# Mutating a nanobody against regulator of ribonuclease activity B

The site on regulator of ribonuclease activity B poses a mixed chemical problem. Acidic side chains line a helix and the neighbouring strands, with aliphatic and aromatic groups among them. A binder has to cover the nonpolar patches without stranding carboxylates that were comfortable in water.

Target sequence: MKDQIRLAQQDTSTIIEELLEDGSDPHALYIIEHHISSQHFDKLEKVAVEAYKLGYEATDPDEDIDDAGNVIIAFDIVTESLLNAELINAQIAEIIALTTQFGVTYDGWGTYFEDGNDNDFDEAELMETLH

Starting nanobody: QVQLVETGGGLVQAGGSLRLSCAASGSTYSIRAMGWFRQAPGKEREFVATIHLRAGITYYADSVKGRFTISRDNGKNMVYLQMHSLKPEDTAIYYCAASEGHFGRRPRHYDYWGQGTQVTVSS

Folding the sequences together gives this model.
Amino acid sequence: MKDQIRLAQQDTSTIIEELLEDGSDPHALYIIEHHISSQHFDKLEKVAVEAYKLGYEATDPDEDIDDAGNVIIAFDIVTESLLNAELINAQIAEIIALTTQFGVTYDGWGTYFEDGNDNDFDEAELMETLH
Amino acid sequence: QVQLVETGGGLVQAGGSLRLSCAASGSTYSIRAMGWFRQAPGKEREFVATIHLRAGITYYADSVKGRFTISRDNGKNMVYLQMHSLKPEDTAIYYCAASEGHFGRRPRHYDYWGQGTQVTVSS
């Protein structure tokens, strides 16, 4: 578990630095998505229940076929957060503890911009902030 | 694994329009964003536009803002780039790219790449 958490956290600071350099607003709130998957939906549901108790939400599941031909089910465990490495790394550690407990896969994290602030930015400024 | 296939490239006169399409196939459950990059001869691959597949949020390079529109059809695993008011400077190979996580503008933020489709804008 410690090695999995460390590996999952190793690139967070670099990714955030790149997003900020490319124009993401450091003061905005972002949706942070933690990707989980399993062949067993009941295990995923257990993770979602425990994550909800911790203040997260879960997206609707997607069902697909993996490279080996097995059914795989995936969804995201989501929260709002500043684009901050310390905060996101804490989320990573918390979610990996749950995925390890219930035997599901942690596939990484990602984000997209959501402007939670009511600012009078023009379209050009807003587009730059999203990147 | 994910495969991306671009279509819709071609030769067009300056001021004209083209619509590029990108179809994603394979194990697409991991894909969170799709976008377009382009590469002119002797230049580095540059960002054009990206869309988050679940949220529909878009971002454009300054050079294409107001002229290009990215859109999605998640039911068909398709992303489109509608290009208007094309300029000779838009001449490039256009690549579809997909990301498992980050809504970014750098090539390294994208995990899967198509083979590209040529767009040539004549003056």

Numbering is sequential along each chain and follows no antibody scheme. All structures and binding effects here, however believable, are computed and have not been measured. Each design is compared with the parent, the best design so far, and mutations are always in the nanobody.

## Arg108Lys

Arg108 in CDR3 lies against Glu18 of the target helix and forms a salt bridge with it. Lysine is predicted to be strongly deleterious, leaving no reliable binding pose. Since the charge is preserved, the reach or flat shape of the guanidinium group probably matters.

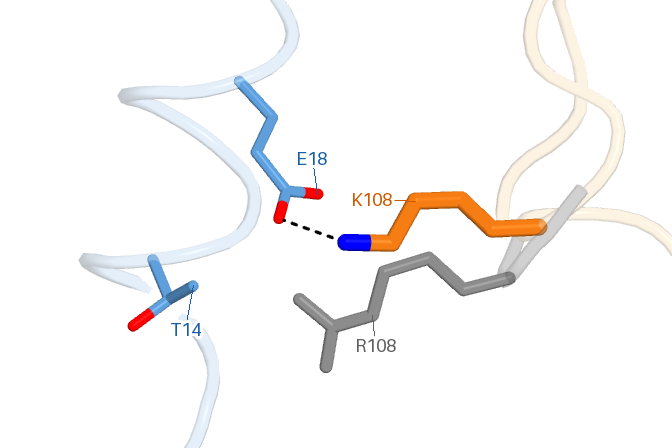
Arg108Lys with target Thr14 and Glu18, the old side chain in gray, the new in orange and target residues in blue. Dashes in these pictures mark polar contacts in a single prediction; some don't hold up in repeat predictions, and the text doesn't count them.

## Ser27Lys/Arg54Val/Ile57Trp

Ser27 in CDR1 hydrogen-bonds to target Asp67 and the Ile65 backbone. In CDR2, Arg54 rests on target Thr59 and Ile57 on Tyr112. The combination is predicted to be very harmful. No dependable complex emerges, and the blame cannot be divided.

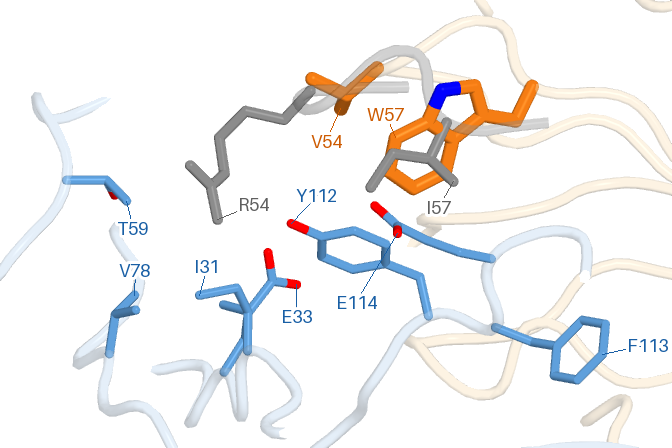
Ile57Trp and Arg54Val with target Glu33, Thr59, Tyr112 and Phe113.

## Thr58His/Tyr59Trp

In CDR2, Thr58 has no lasting contact and Tyr59 only grazes target Asp22. This pair is predicted to be beneficial, and the design becomes the parent. In a shifted pose, His58 brushes target Asp118, while Trp59 and the nanobody's Arg105 both lie against target Phe113. Covering that ring may explain the gain, though neither mutation is tested alone.

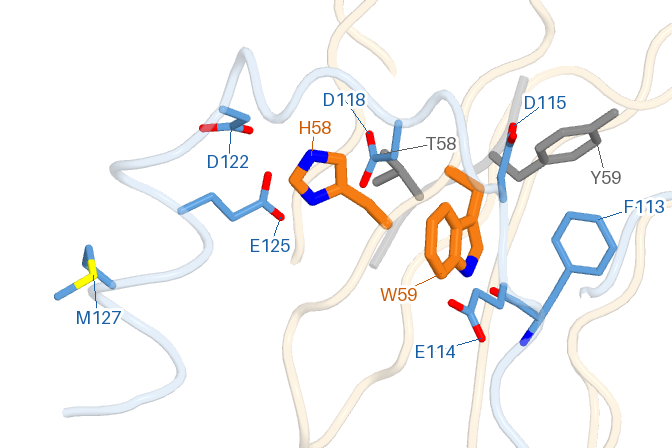
Tyr59Trp and Thr58His with target Phe113, Asp115 and Asp118.

## Arg108Tyr

Arg108 still pairs with target Glu18 in the new parent. The model predicts tyrosine to be highly deleterious and finds no convincing pose. With both a cation and a flat ring falling short, the site seems to want arginine's charge and shape together.

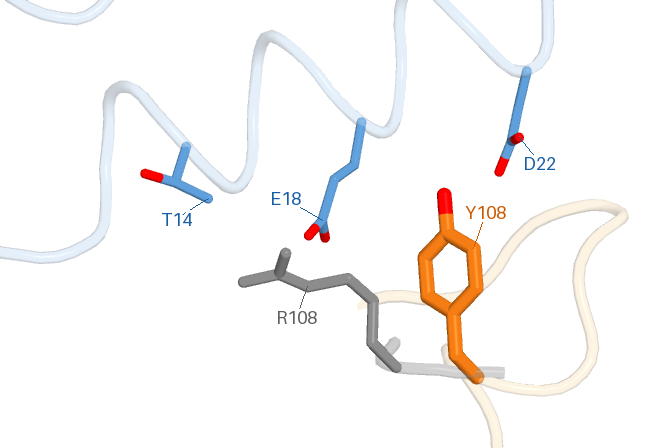
Arg108Tyr with target Thr14, Glu18 and Asp22.

## Arg32Tyr/Trp59Asn/Arg106Asn

Arg32 in CDR1 contacts target His35 and forms a salt bridge with Asp76. Trp59 covers target Phe113, and Arg106 in CDR3 pairs with the helix's Glu18, Glu21 and Asp22. Replacing them together is predicted to be severely harmful, and the pose becomes uncertain. Removing positive charge from an acidic interface is a plausible cause, but so is losing the indole.

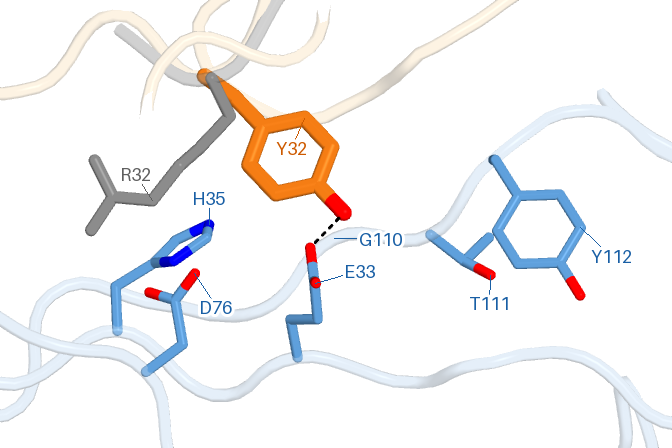
Arg32Tyr with target Glu33, His35 and Asp76.

## Tyr29Ser

Tyr29 in CDR1 lies across target Asp64, Asp66, Ile72 and Ala74, and its backbone hydrogen-bonds to Asp64. Serine is predicted to be strongly deleterious, with no trustworthy pose. It could still offer the backbone bond, so the missing ring is the likely cause.

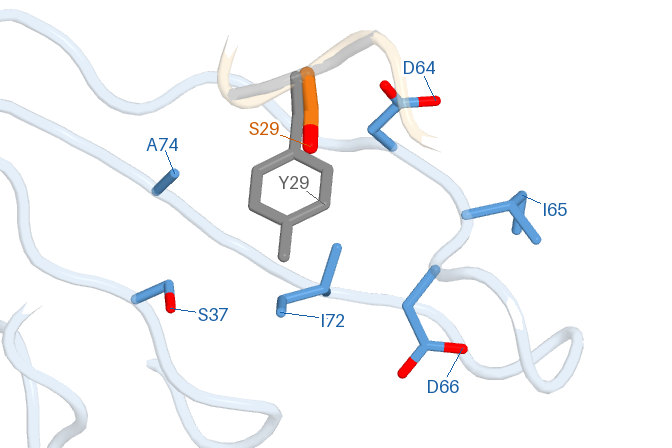
Tyr29Ser, laid onto the parent's pose, with target Asp64, Asp66, Ile72 and Ala74.

## Trp59Tyr/Gly101Arg/His102Val

Trp59 sits on target Phe113. In CDR3, Gly101 skims the target strands, and His102 nestles against Ile15, Trp109 and Gly110. The prediction for this set is very harmful.

The nanobody shifts, placing Tyr59 on target Asp120 and Phe121, Val102 on Leu19, and the Arg101 backbone against that of Thr111. The nanobody's Gln1 and Ser27 lose hydrogen bonds to target Asp67. The new contacts apparently do not make up for the displaced ones.

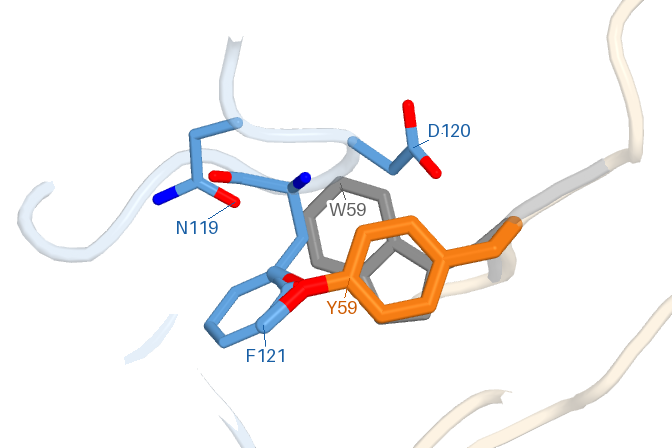
Trp59Tyr, with the parent laid onto the new pose, beside target Asn119, Asp120 and Phe121.

## Ala55Glu/Gly101Tyr/Phe103Tyr

Ala55 in CDR2 brushes target Leu126, Gly101 lightly meets the strands, and Phe103 in CDR3 rests on target Thr111 and Tyr112. These mutations are predicted to be highly deleterious, giving no credible complex. Crowding at the CDR3 tip or added negative charge could be responsible.

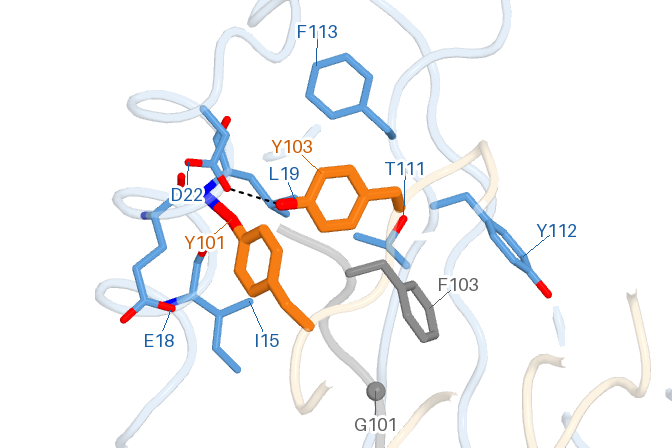
Phe103Tyr and Gly101Tyr with target Ile15, Leu19, Thr111 and Tyr112.

## Ser30Lys

Ser30 in CDR1 makes no persistent contact. Lysine is predicted to be helpful and is carried forward. It only grazes target Asp67, and the nanobody's Arg105 leaves target Phe113, so direct contacts explain little. General attraction to the acidic surface may contribute.

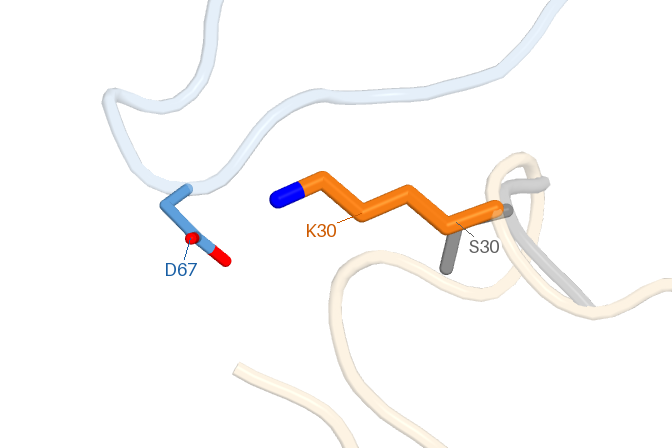
Ser30Lys with target Asp67.

## Glu100Tyr/Gly104Glu/Arg105Tyr

In CDR3, the Glu100 backbone hydrogen-bonds to target His35, while Gly104 and Arg105 skim target Leu19 and Asp22, respectively. Together the mutations are predicted to be very harmful.

Tyr100 finds no stable partner, although Glu104 and Tyr105 reach target Phe113. As the pose moves, Arg54 trades target Glu33 and Thr59 for Asp62, and Ala55 leaves target Tyr112. This disturbance of CDR2 may outweigh the new packing.

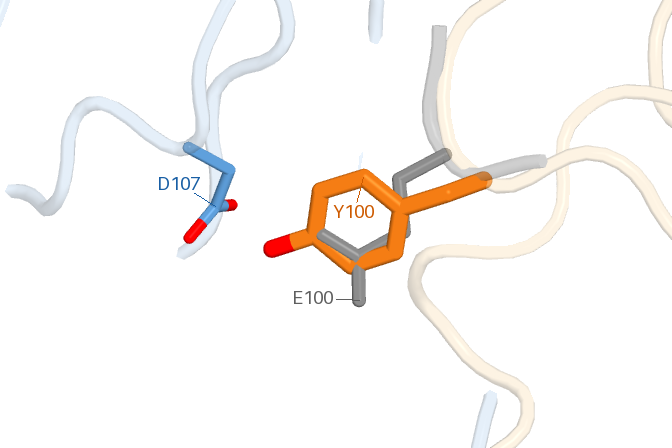
Glu100Tyr with target Asp107.

## Gly56Asn

Gly56 in CDR2 has no regular target partner. Asparagine is predicted to be deleterious. It hardly reaches target Glu125, but the pose changes: His52 leaves target Tyr112, and Arg54 exchanges target Glu33 and Thr59 for Asp76. Glycine may support the loop shape that positions these neighbours.

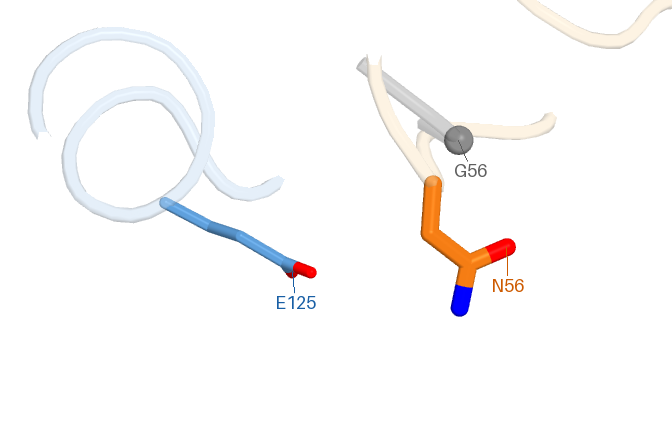
Gly56Asn, with the parent laid onto the new pose, beside target Glu125.

## Arg54Leu

Arg54 forms a salt bridge with target Glu33 and leans on Thr59. Here leucine is predicted to be harmful. It keeps no steady contact, presumably because it lacks both the length and the charge to engage the carboxylate.

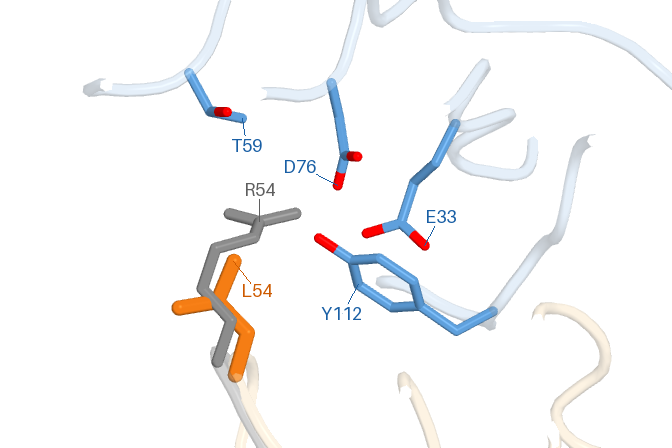
Arg54Leu with target Glu33, Thr59, Asp76 and Tyr112.

## Ser27Gly/His52Arg/His102Asn

Ser27 hydrogen-bonds to target Asp67, His52 in CDR2 contacts target Glu33 and Tyr112, and His102 lies against target Ile15 and Trp109. This design's mutations are predicted to be strongly deleterious.

Gly27 retains only glancing contacts, while Asn102 keeps the Ile15 and Trp109 packing and bonds to the target's Thr111 backbone. In the shifted pose, Arg52 and Arg32 pair with target Glu33 and Arg54 loses it. Too many cations may be competing for that acid, though the lost serine hydroxyl could matter too.

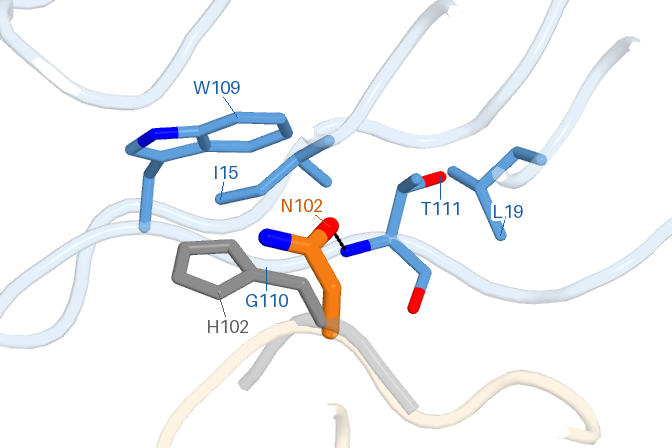
His102Asn with target Ile15, Trp109 and Thr111.

## Tyr29Glu

Tyr29 covers target Ile72 and Ala74 beside Asp64 and Asp66. A glutamate is predicted to be severely harmful and yields no reliable pose. Like serine it lacks the ring, and it probably adds repulsion from the aspartates.

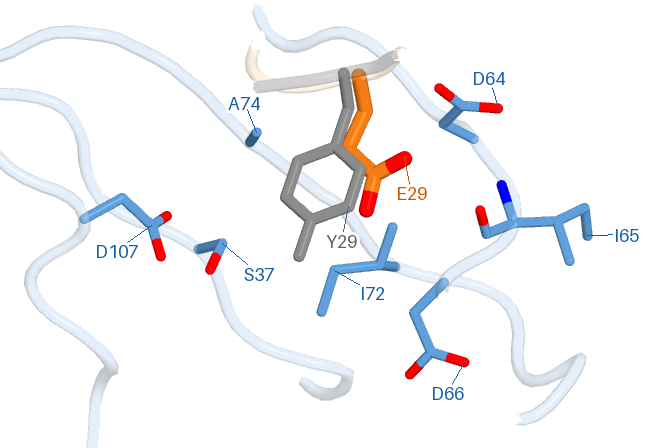
Tyr29Glu, laid onto the parent's pose, with target Asp64, Asp66, Ile72 and Ala74.

## Trp59Tyr/Ser99Thr/Arg105Pro

Trp59 rests on target Phe113, Ser99 in CDR3 has no consistent contact, and Arg105 just brushes target Asp22. The set is predicted to be beneficial and gives the next parent.

Tyr59 lies on target Phe113 and hydrogen-bonds to Asp115, Pro105 fits against target Asp22 and Phe113, and Thr99 still has no partner. The pose adjusts, with Ser27 gaining contacts to target Ile65 and Asp66, and Tyr29 taking over from Arg32 and Glu100 at target His35. Proline may also stiffen CDR3. No mutation earns sole credit, and Trp59Tyr appeared earlier in a set predicted to be harmful.

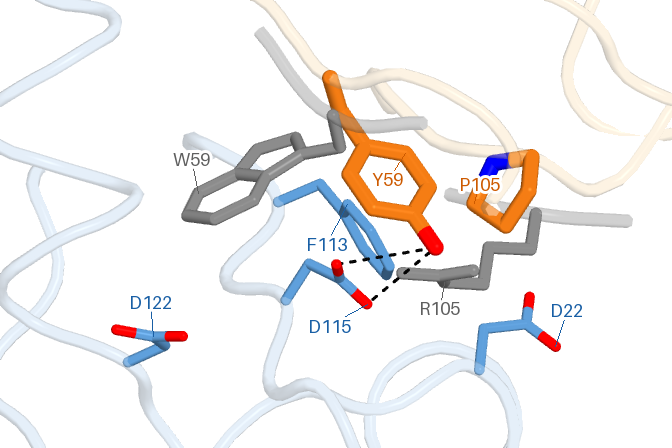
Trp59Tyr and Arg105Pro with target Asp22, Phe113 and Asp115.

## Gly26Lys/Tyr29Leu

Gly26 in CDR1 makes no lasting contact. Tyr29 now spans target Ser37, Asp64, Asp66 and Ile72, with its backbone bonded to His35 and Asp64. The pair is predicted to be deleterious.

Lys26 only skims target Asp67. Leu29 keeps the target's Ile72 and His35 but slides toward Asp62 and Glu63, and Ser27 swaps several of its contacts for target Asp64. Leucine may be only a partial substitute for the ring, though Lys26 could share the blame.

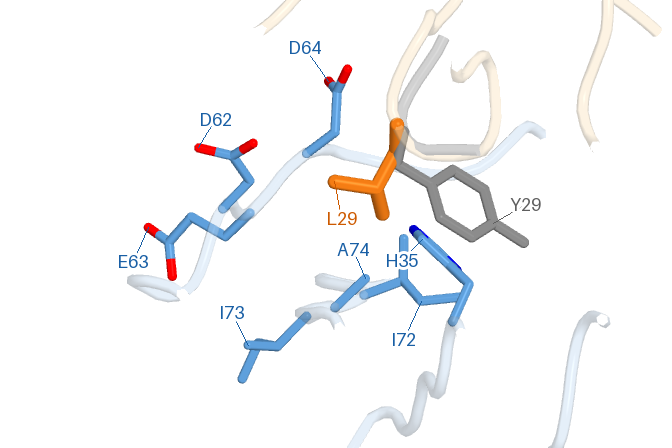
Tyr29Leu with target His35, Asp62, Asp64 and Ile72.

## What the target wants

The best design is the one made by Trp59Tyr/Ser99Thr/Arg105Pro. It differs from the start by Ser30Lys/Thr58His/Ser99Thr/Arg105Pro, with position 59 back at tyrosine. It ranks far above the start in predicted binding, and its modelled interface is confident.

Final nanobody: QVQLVETGGGLVQAGGSLRLSCAASGSTYKIRAMGWFRQAPGKEREFVATIHLRAGIHYYADSVKGRFTISRDNGKNMVYLQMHSLKPEDTAIYYCAATEGHFGPRPRHYDYWGQGTQVTVSS

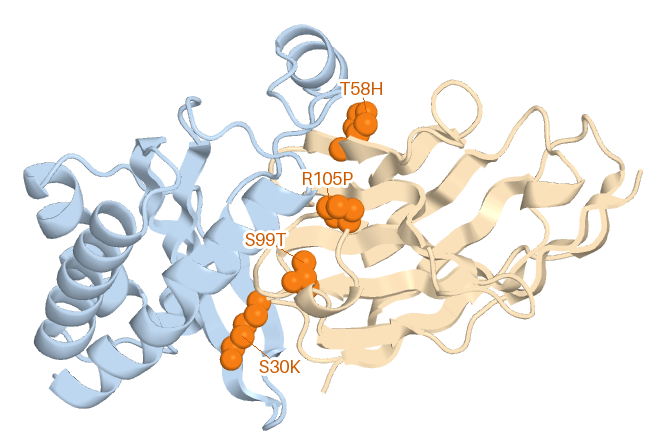
The final complex, with the target in pale blue, the nanobody in pale orange and side chains that differ from the start as orange spheres.

The predictions favor well-placed cations: Arg108 on target Glu18, Arg54 on Glu33, and Lys30, which pairs with target Asp107 in the final model. Arg106 on target Glu21 and Asp22, and Arg32 on target Glu33 and Asp76, fit this pattern but are never mutated alone.

They also favor tyrosine at position 29 over the strands near target Ile72, with Ser27 hydrogen-bonding nearby. On less direct evidence, they favor His102 against target Ile15 and Trp109, His52, Ile57 and Phe103 around target Tyr112, and an aromatic residue at 59 alongside Pro105 on target Phe113.

The changes to avoid, by these predictions, are a small or acidic residue at 29, lysine or tyrosine at 108, leucine at 54 and asparagine at 56. Bulk at Gly101 is also suspect, though it is tested only in combinations. Positive charge alone does not appear to be enough, since its shape and placement count as well.